# An antibody Fv against a Streptomyces siderophore-interacting protein

The starting design is an antibody Fv that sits across the strands of a siderophore-interacting protein from Streptomyces and reaches onto a neighbouring helix. Its heavy chain (HC) supplies most of the interface, with the light chain (LC) at the edge. All structures and binding outcomes here are computed predictions rather than measurements.

Target sequence: MRITLAVHMETGDRAGASDDLYGWLRQDPELRGLVRRESPLDAPAGAMGASSEVLTLVLAPDGPTAAVGAAVVVWLQNRRGNQTVTIHQPTGTQVVVSAEQVRALTAQGATELAQRVAEALQQ

Starting design: VH: QVQLVQSGAEVKKPGASVKVSCKAFGYTFTKFAIHWVRQAPGQGLEWVGWIFPDIGETNYAQKFQGRVTMTRDTSISTAYMELSRLRSDDTAVYYCARNGPFYAGFAIWGQGTMVTVSS VL: DIQMTQSPSSVSASVGDRVTIACRASESISKNLNWYQQRPGKAPQLLIYAASKLESGVPSRFSGSGSGTDFTLTINSLQPEDFATYYCQQVEEAGLTFGGGTKLEIK

A model of the two together, with the target as the first chain:
């Protein structure tokens, strides 16, 4: 299964946030060999700056969805600002997690959210 | 408050094209894919495809490959579906839809756009 | 594409009855099945996702069950507003195939 992680921000450096998420995901031993940067499909080839890159992971059927869920939630917990991560699946289904959502949670609530993300990715 | 609002009914001749719009309200348009589903009169539901507005990625049902194009304009939070080389059996209501935030069910639907193809 | 077969194609029932509608997938879809209700002249409405989970605001008289290839929607104690057409949909893979529908009519 190929999933796409997109970072959304009202203001600020989307490409920098995406690069930071990339570096974060590569620190996880279960994820580092699976994550890649890709250009959006409709972007002009010569216009590939930093502003519209997305991250992709190719997961096996029993792949590390728990690691993805945990990594995204923890990354959002530790970021300043109001980022949102959208995890886009080949079925056209999205899992949307915002920094605002995560910051309203207790530590147990954040763990439960990471489990819900992992569960959504296993559908 | 989350809502999808579609363009009005269309009447077309065989061989023409139609472009249906779907404007999103109450959420950040680029965070979710927009699915298109059609229903011929008296018939069931048929999935046409999706567009992910953030990057413009699309996925079309095999039946519509080569005839459907899905696009978006993120500045006005609007998705489009264009169907070309229309036939009489393309007469249907065309819906746009969006899934819920953690599951694959289409929780939000547009009101539908009737497209009639007649000679 | 994964084929989705609904049965029966129509059913007549009375207010207060219990109705069960079946949906079969041509290959395993795990629990990746949705149920929709469509009233005449209206867009479909999501009832159930992930085979058995009720969408917010859906009455508890609706329930879903199944995994793999065989799924059911059950409506306990039918109400007048429940007379509609019901669709299942697979979301295991792209193609996102709907069943043919089951029309529930008042007897």
């Amino acid at each position: 299964m190929r999933i796409t992680l997109a970072v959304h921000m009202e203001t600020g450096d989307r490409a920098g946030a995406s690069d930071d998420l990339y570096g974060w995901l590569r620190q996880d031993p279960e994820l580092r060999g699976l994550v890649r940067r890709e250009s959006p499909l409709d972007a002009p080839a010569g216009a590939m700056g930093a502003s519209s890159e997305v991250l992709t992971l190719v997961l096996a059927p029993d792949g590390p969805t728990a690691a993805v869920g945990a990594a995204v939630v923890v990354w959002l917990q530790n970021r300043r600002g109001n980022q949102t991560v959208t995890i886009h699946q080949p079925t056209g289904t999205q899992v949307v997690v915002s920094a605002e959502q995560v910051r309203a949670l207790t530590a147990q609530g954040a763990t439960e959210l990471a489990q819900r993300v992992a569960e959504a990715l296993q559908q | 408050q989350v809502q999808l609002v579609q363009s009005g009914a269309e009447v077309k001749k065989p061989g023409a094209s139609v472009k249906v719009s779907c404007k999103a309200f109450g959420y950040t348009f680029t965070k979710f894919a927009i699915h298109w589903v059609r229903q011929a009169p008296g018939q069931g539901l048929e999935w046409v495809g999706w567009i992910f507005p953030d990057i413009g990625e699309t996925n079309y049902a095999q039946k519509f490959q080569g005839r459907v194009t899905m696009t978006r304009d993120t500045s006005i939070s609007t998705a489009y579906m264009e169907l070309s080389r229309l036939r009489s059996d393309d007469t249907a209501v065309y819906y746009c839809a969006r899934n819920g935030p953690f599951y694959a069910g289409f929780a939000i639907w547009g009101q539908g756009t009737m497209v009639t193809v007649s000679s | 594409d994964i084929q989705m077969t609904q049965s029966p194609s129509s059913v007549s029932a009375s207010v207060g009855d219990r109705v069960t509608i079946a949906c079969r997938a041509s290959e395993s879809i795990s629990k990746n099945l949705n149920w929709y209700q469509q009233r005449p002249g209206k867009a479909p409405q999501l009832l159930i996702y992930a085979a058995s989970k009720l969408e917010s605001g859906v009455p508890s008289r609706f329930s879903g069950s199944g995994s793999g290839t065989d799924f059911t929607l059950t409506i306990n104690s039918l109400q007048p507003e429940d007379f509609a057409t019901y669709y299942c949909q697979q979301v295991e893979e792209a193609g996102l195939t709907f069943g043919g529908g089951t029309k529930l009519e008042i007897k």

Numbering runs sequentially along each chain, with no antibody scheme applied. Antibody residues are marked HC or LC, and unmarked residues belong to the target.

The site centres on a turn and the strand leaving it, from Pro90 to Val96. HC Trp50 and HC His35 lie against the turn and hydrogen bond to the backbones of Pro90 and Gly92 respectively, while LC Leu96 meets Thr91. HC Asn99 and HC Ala104 rest on Thr93, and the backbone of HC Ala33 bonds to Gln94. HC Phe102 bridges Val95 and the helix residues Leu113 and Arg116. Farther out, HC Asp54, HC Glu57 and HC Arg72 form salt bridges with Arg14, Arg2 and Asp42. This design is the first baseline, and any mutant that outranks the baseline replaces it.

## 1. HC proline 101 to alanine

Changing HC proline 101 to alanine in CDR-H3 is predicted to strengthen binding. The proline has no lasting contact with the target, whereas the alanine grazes Gln94, Val95 and Val96. Such light contact is a thin explanation, but removing the proline ring may also free the loop to settle along the strand. This mutant becomes the baseline.

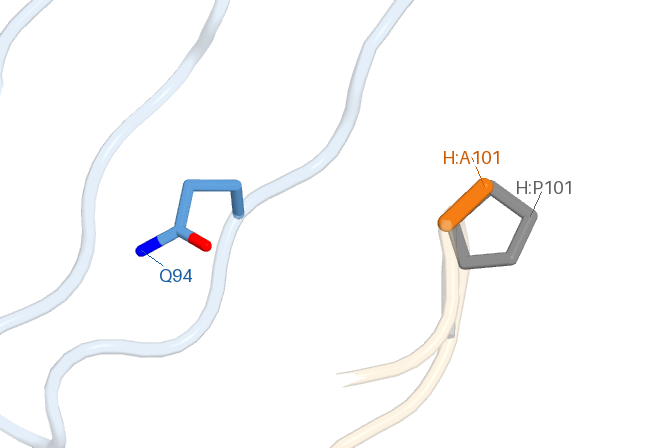
HC proline 101 to alanine beside Gln94, with the old side chain in gray, the new one in orange and the target in blue. The close-ups each come from a single predicted structure, whose polar contacts are dashed; the text counts only contacts that most of the models share.

## 2. HC phenylalanine 102 to glutamine

The mutant taking HC phenylalanine 102 to glutamine scores far below the baseline. The ring lies against Val95, Leu113 and Arg116, and without it the Fv has no reliable placement. A polar amide is probably a poor match for a patch built from aliphatic side chains and the stem of an arginine. The phenylalanine stays.

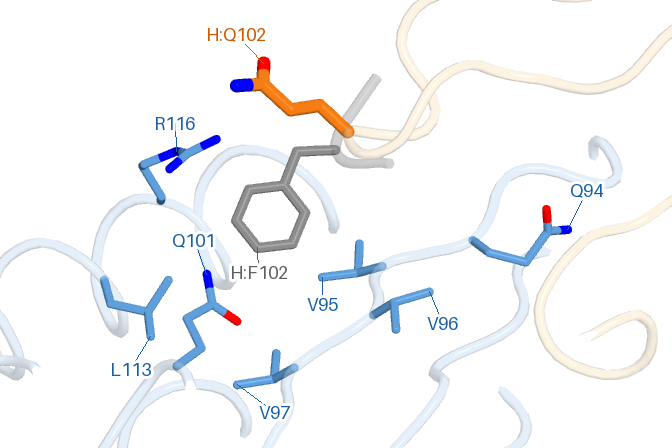
HC phenylalanine 102 to glutamine, laid onto the baseline pose near Val95, Leu113 and Arg116.

## 3. HC aspartate 54 to glutamine

Substituting HC aspartate 54 to glutamine leaves predicted binding about the same. In the baseline, this CDR-H2 aspartate hydrogen bonds to His8 and pairs with Arg14. Glutamine only brushes those residues, along with Ala6, Ser51, Ser52 and Val54, and the bond from HC Lys31 to Thr84 also goes. The salt bridge therefore seems dispensable, perhaps because water competes for the charges. With nothing gained, the baseline keeps its aspartate.

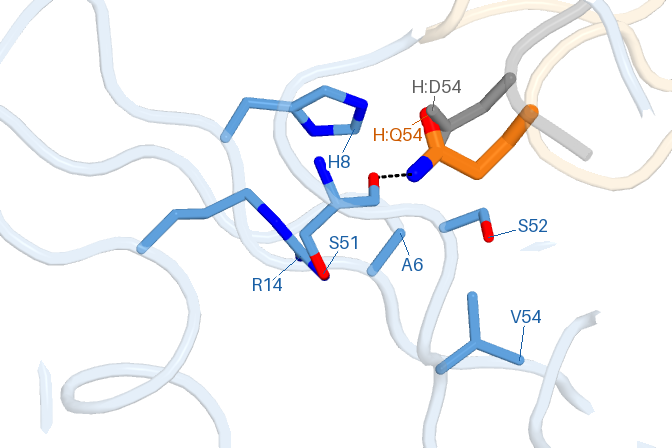
HC aspartate 54 to glutamine among Ala6, His8, Arg14, Ser51, Ser52 and Val54.

## 4. HC alanine 33 to histidine and HC phenylalanine 52 to threonine

Together, HC alanine 33 to histidine and HC phenylalanine 52 to threonine bring a large predicted loss. The alanine sits against Gly92 with its backbone bonded to Gln94, and the phenylalanine covers His88. No dependable pose emerges for the mutant. Histidine may crowd the turn, and threonine may leave His88 uncovered, but the effects cannot be separated. Neither substitution is kept.

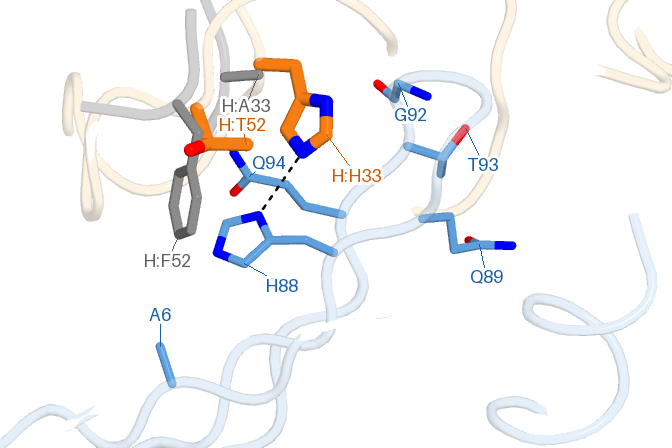
HC alanine 33 to histidine and HC phenylalanine 52 to threonine, near His88, Gly92 and Gln94.

## 5. HC histidine 35 to serine and HC aspartate 54 to threonine

With HC histidine 35 to serine and HC aspartate 54 to threonine, predicted binding is much weaker, and the baseline stands. The pair removes the side chain that bonds to the Gly92 backbone and the one that engages His8 and Arg14, leaving the docking uncertain. Serine may be too short to reach the turn. HC position 54 tolerates glutamine, but that does not clear a branched threonine of blame.

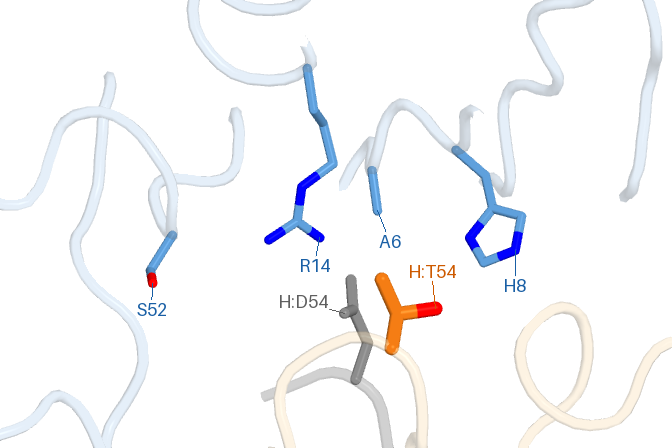
HC aspartate 54 to threonine, with Ala6, His8, Arg14 and Ser52.

## 6. HC alanine 104 to aspartate

The substitution of HC alanine 104 to aspartate is far inferior by the score and is set aside. The alanine's methyl group rests on Thr93, while the mutant cannot be placed with confidence. The likely difficulty is that a larger, charged group must shed its water to enter a close contact with no compensating charge.

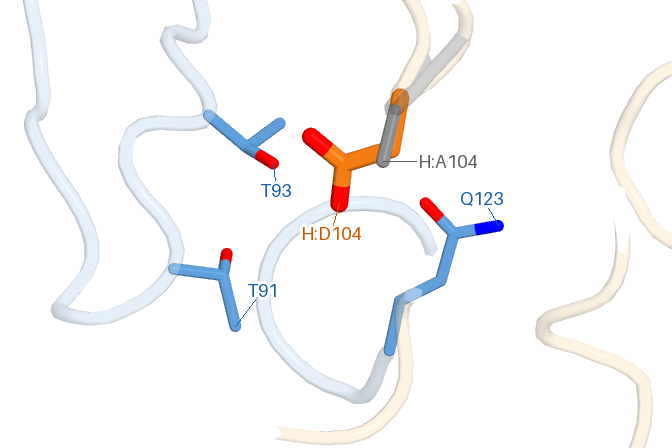
HC alanine 104 to aspartate, laid onto the baseline pose beside Thr91, Thr93 and Gln123.

## 7. HC phenylalanine 32 to valine and HC aspartate 54 to serine

Combining HC phenylalanine 32 to valine with HC aspartate 54 to serine is predicted to weaken binding sharply. The baseline ring leans on Val96 and the aspartate holds His8 and Arg14, but the mutant finds no well-defined position. Valine may fall short of Val96, although the serine could contribute as well. Both original residues remain.

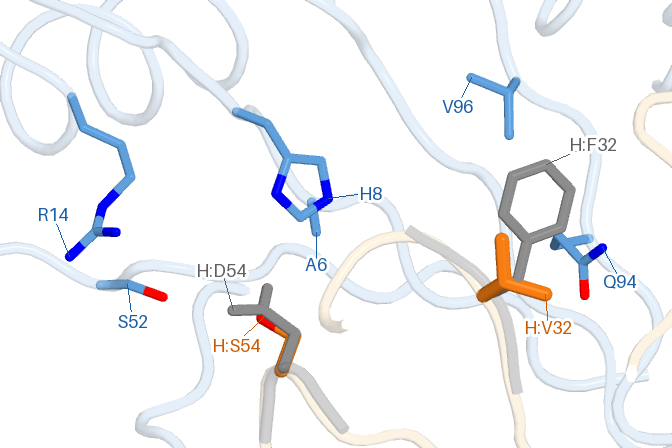
HC phenylalanine 32 to valine and HC aspartate 54 to serine, with His8, Arg14, Gln94 and Val96.

## 8. HC asparagine 99 to arginine and LC leucine 96 to tyrosine

The mutant pairing HC asparagine 99 to arginine with LC leucine 96 to tyrosine scores far below the baseline and is dropped. In the baseline, the asparagine bonds to the Gly92 backbone and the leucine contacts Thr91. Both replacements are bulkier, so either could crowd the turn, though there is no trustworthy mutant pose to confirm this.

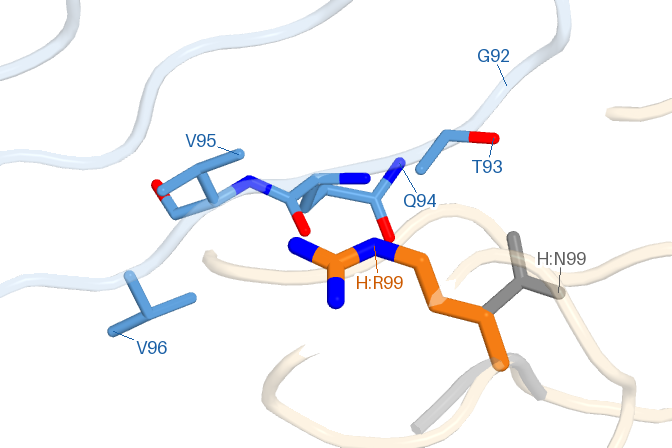
HC asparagine 99 to arginine, laid onto the baseline pose along Gly92 to Val96.

## 9. LC valine 91 to threonine and LC alanine 94 to valine

In CDR-L3, LC valine 91 to threonine and LC alanine 94 to valine yield a predicted gain. LC position 91 only skims the target's Thr91, before and after. LC Ala94 makes glancing contact with Pro90 and Thr91, whereas LC Val94 packs against Pro90. Added nonpolar contact with the proline ring is a plausible cause, but neither substitution is tested alone. Both enter the baseline.

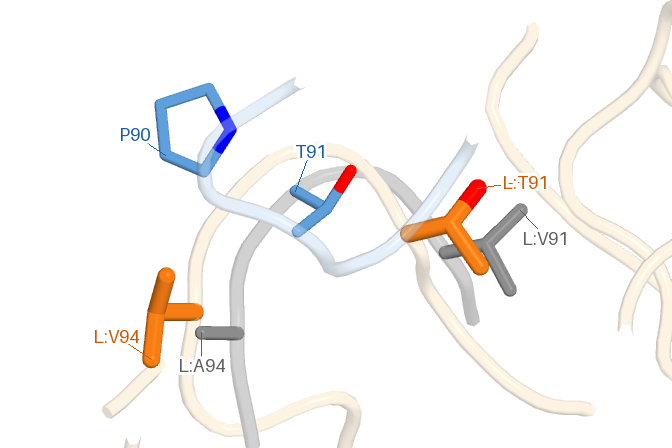
LC valine 91 to threonine and LC alanine 94 to valine, facing the target's Pro90 and Thr91.

## 10. HC phenylalanine 52 to tyrosine

On changing HC phenylalanine 52 to tyrosine, predicted binding is weaker. Either ring lies against His88, so the contacts do not explain the difference. The added hydroxyl may be awkward to accommodate. The baseline retains phenylalanine.

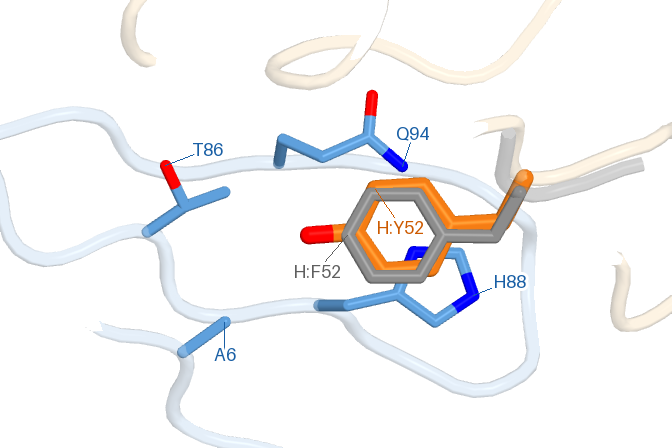
HC phenylalanine 52 to tyrosine, with Ala6, Thr86, His88 and Gln94.

## 11. HC aspartate 54 to glycine and HC glycine 100 to glutamate

The combination of HC aspartate 54 to glycine and HC glycine 100 to glutamate is inferior by the score and is not carried forward. HC Gly54 gives up the Arg14 salt bridge and makes no persistent contact, while HC Glu100 just grazes Gln94, as the glycine does. A new bond between the backbones of HC Phe102 and Gln94 does not make up the difference. Adding or removing glycine alters the shapes a loop can adopt, so either substitution might be responsible.

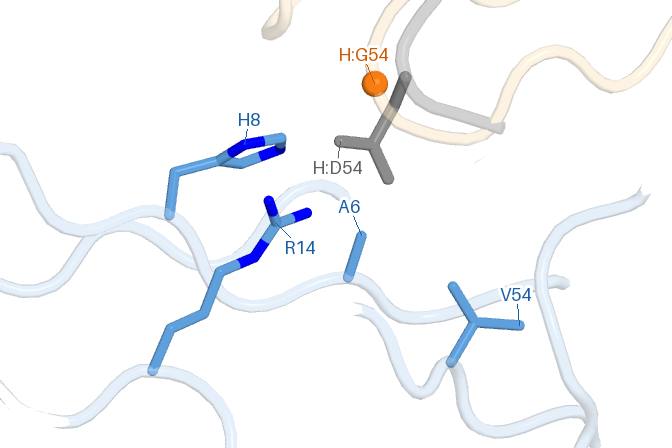
HC aspartate 54 to glycine, near Ala6, His8, Arg14 and Val54.

## 12. HC phenylalanine 52 to asparagine

Taking HC phenylalanine 52 to asparagine produces a large predicted loss, so the baseline is unchanged. Asparagine trades the packing against His88 for a hydrogen bond to it, and HC Asn99 loses its bond to the Gly92 backbone. A small polar contact apparently cannot replace the broad face of a ring.

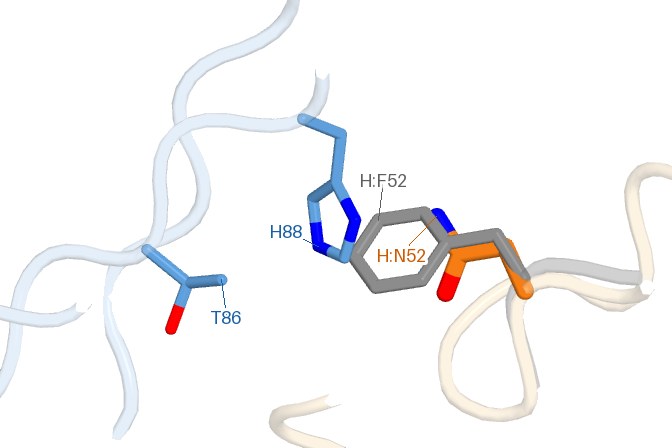
HC phenylalanine 52 to asparagine, beside Thr86 and His88.

## 13. HC proline 53 to serine

The mutant changing HC proline 53 to serine scores far above the baseline and replaces it. Proline makes no stable contact, but serine hydrogen bonds to Gln94 through its backbone, and the backbone of HC Lys31 now does so too. HC Ala33 loses its packing against Gly92, and HC Asn99 its bond to that residue. Proline has no amide hydrogen to donate, so the benefit may come more from freeing the main chain than from serine's hydroxyl.

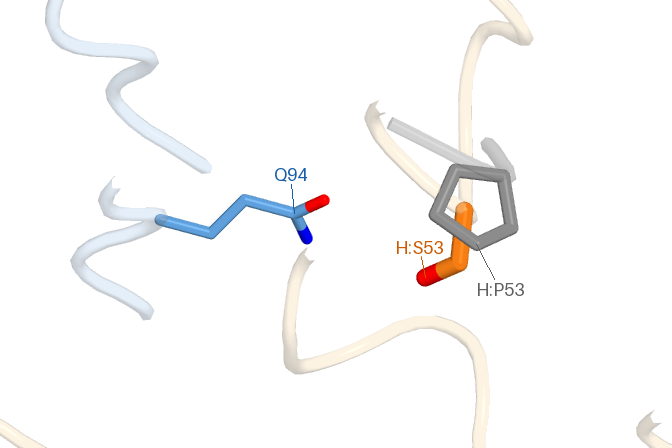
HC proline 53 to serine at Gln94, with the previous binder laid onto the new pose.

## 14. HC phenylalanine 52 to isoleucine

Switching HC phenylalanine 52 to isoleucine is predicted to weaken binding greatly. In the current baseline the ring contacts His88, Gly92 and Gln94, of which isoleucine keeps only His88. The Fv shifts, bringing HC Lys31 against Thr84 and HC Phe32 against Gln94 and Val96, while the backbones of HC Thr30, HC Lys31 and HC Ser53 all lose their bonds to Gln94. The flat ring seems to support that arrangement in a way a branched side chain cannot, and it stays.

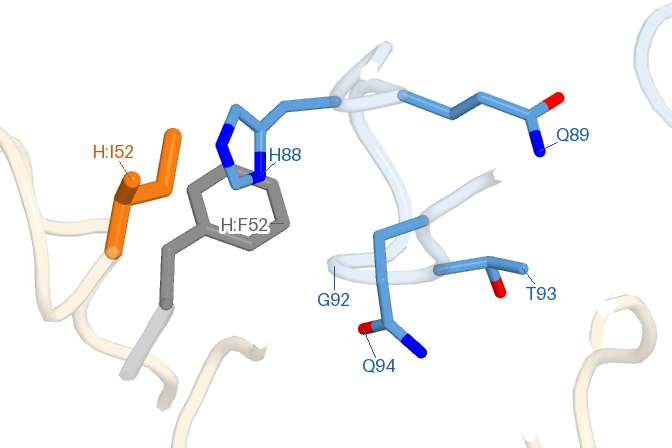
HC phenylalanine 52 to isoleucine, with His88, Gly92 and Gln94.

## 15. HC phenylalanine 102 to isoleucine

With HC phenylalanine 102 to isoleucine, the mutant scores below the baseline and is not kept. The ring now nestles among Val95, Leu113, Arg116, Val117 and Ala120, whereas isoleucine only brushes Arg116, Ala120 and Gln123. Read alongside the glutamine mutant, this suggests that the patch needs size and reach as well as nonpolar character.

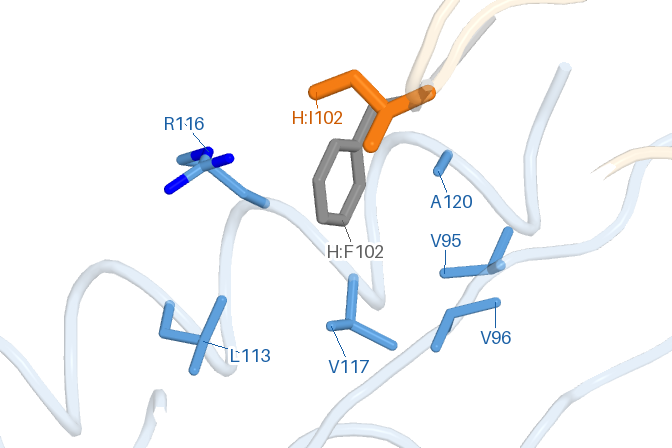
HC phenylalanine 102 to isoleucine, among Val95, Leu113, Arg116, Val117 and Ala120.

## The best design and what the target wants

The best design is mutant 13, whose predicted binding is far stronger than that of the start and whose interface is modelled with confidence. It carries HC proline 53 to serine, HC proline 101 to alanine, LC valine 91 to threonine and LC alanine 94 to valine.

Final design: VH: QVQLVQSGAEVKKPGASVKVSCKAFGYTFTKFAIHWVRQAPGQGLEWVGWIFSDIGETNYAQKFQGRVTMTRDTSISTAYMELSRLRSDDTAVYYCARNGAFYAGFAIWGQGTMVTVSS VL: DIQMTQSPSSVSASVGDRVTIACRASESISKNLNWYQQRPGKAPQLLIYAASKLESGVPSRFSGSGSGTDFTLTINSLQPEDFATYYCQQTEEVGLTFGGGTKLEIK

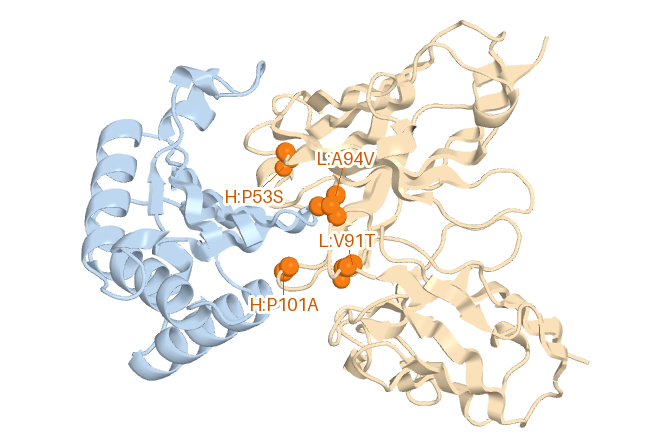
The whole final complex, with the target in pale blue, the binder in pale orange and the side chains that differ from the start as orange spheres.

The predictions favor a binder that surrounds Gln94 with backbone hydrogen bonds, here from HC Thr30, HC Lys31, HC Ala33 and HC Ser53, and that has small residues in place of proline at HC positions 53 and 101. They also favor a close fit around the turn, with HC His35 and HC Trp50 bonding to its backbone and aliphatic side chains at LC positions 94 and 96 covering Pro90 and Thr91. Phenylalanine is preferred over every alternative tried at HC position 52, against His88, and at HC position 102, between strand and helix. The charge at HC position 54 appears less important, since glutamine does about as well in an earlier baseline and the final aspartate engages His8 and His88 instead of Arg14.

The predictions argue against polar or smaller replacements for either phenylalanine, and against aspartate at HC position 104 beside Thr93. With less certainty, because those substitutions come in pairs, they also disfavor added bulk around the turn and shorter side chains at HC positions 32 and 35.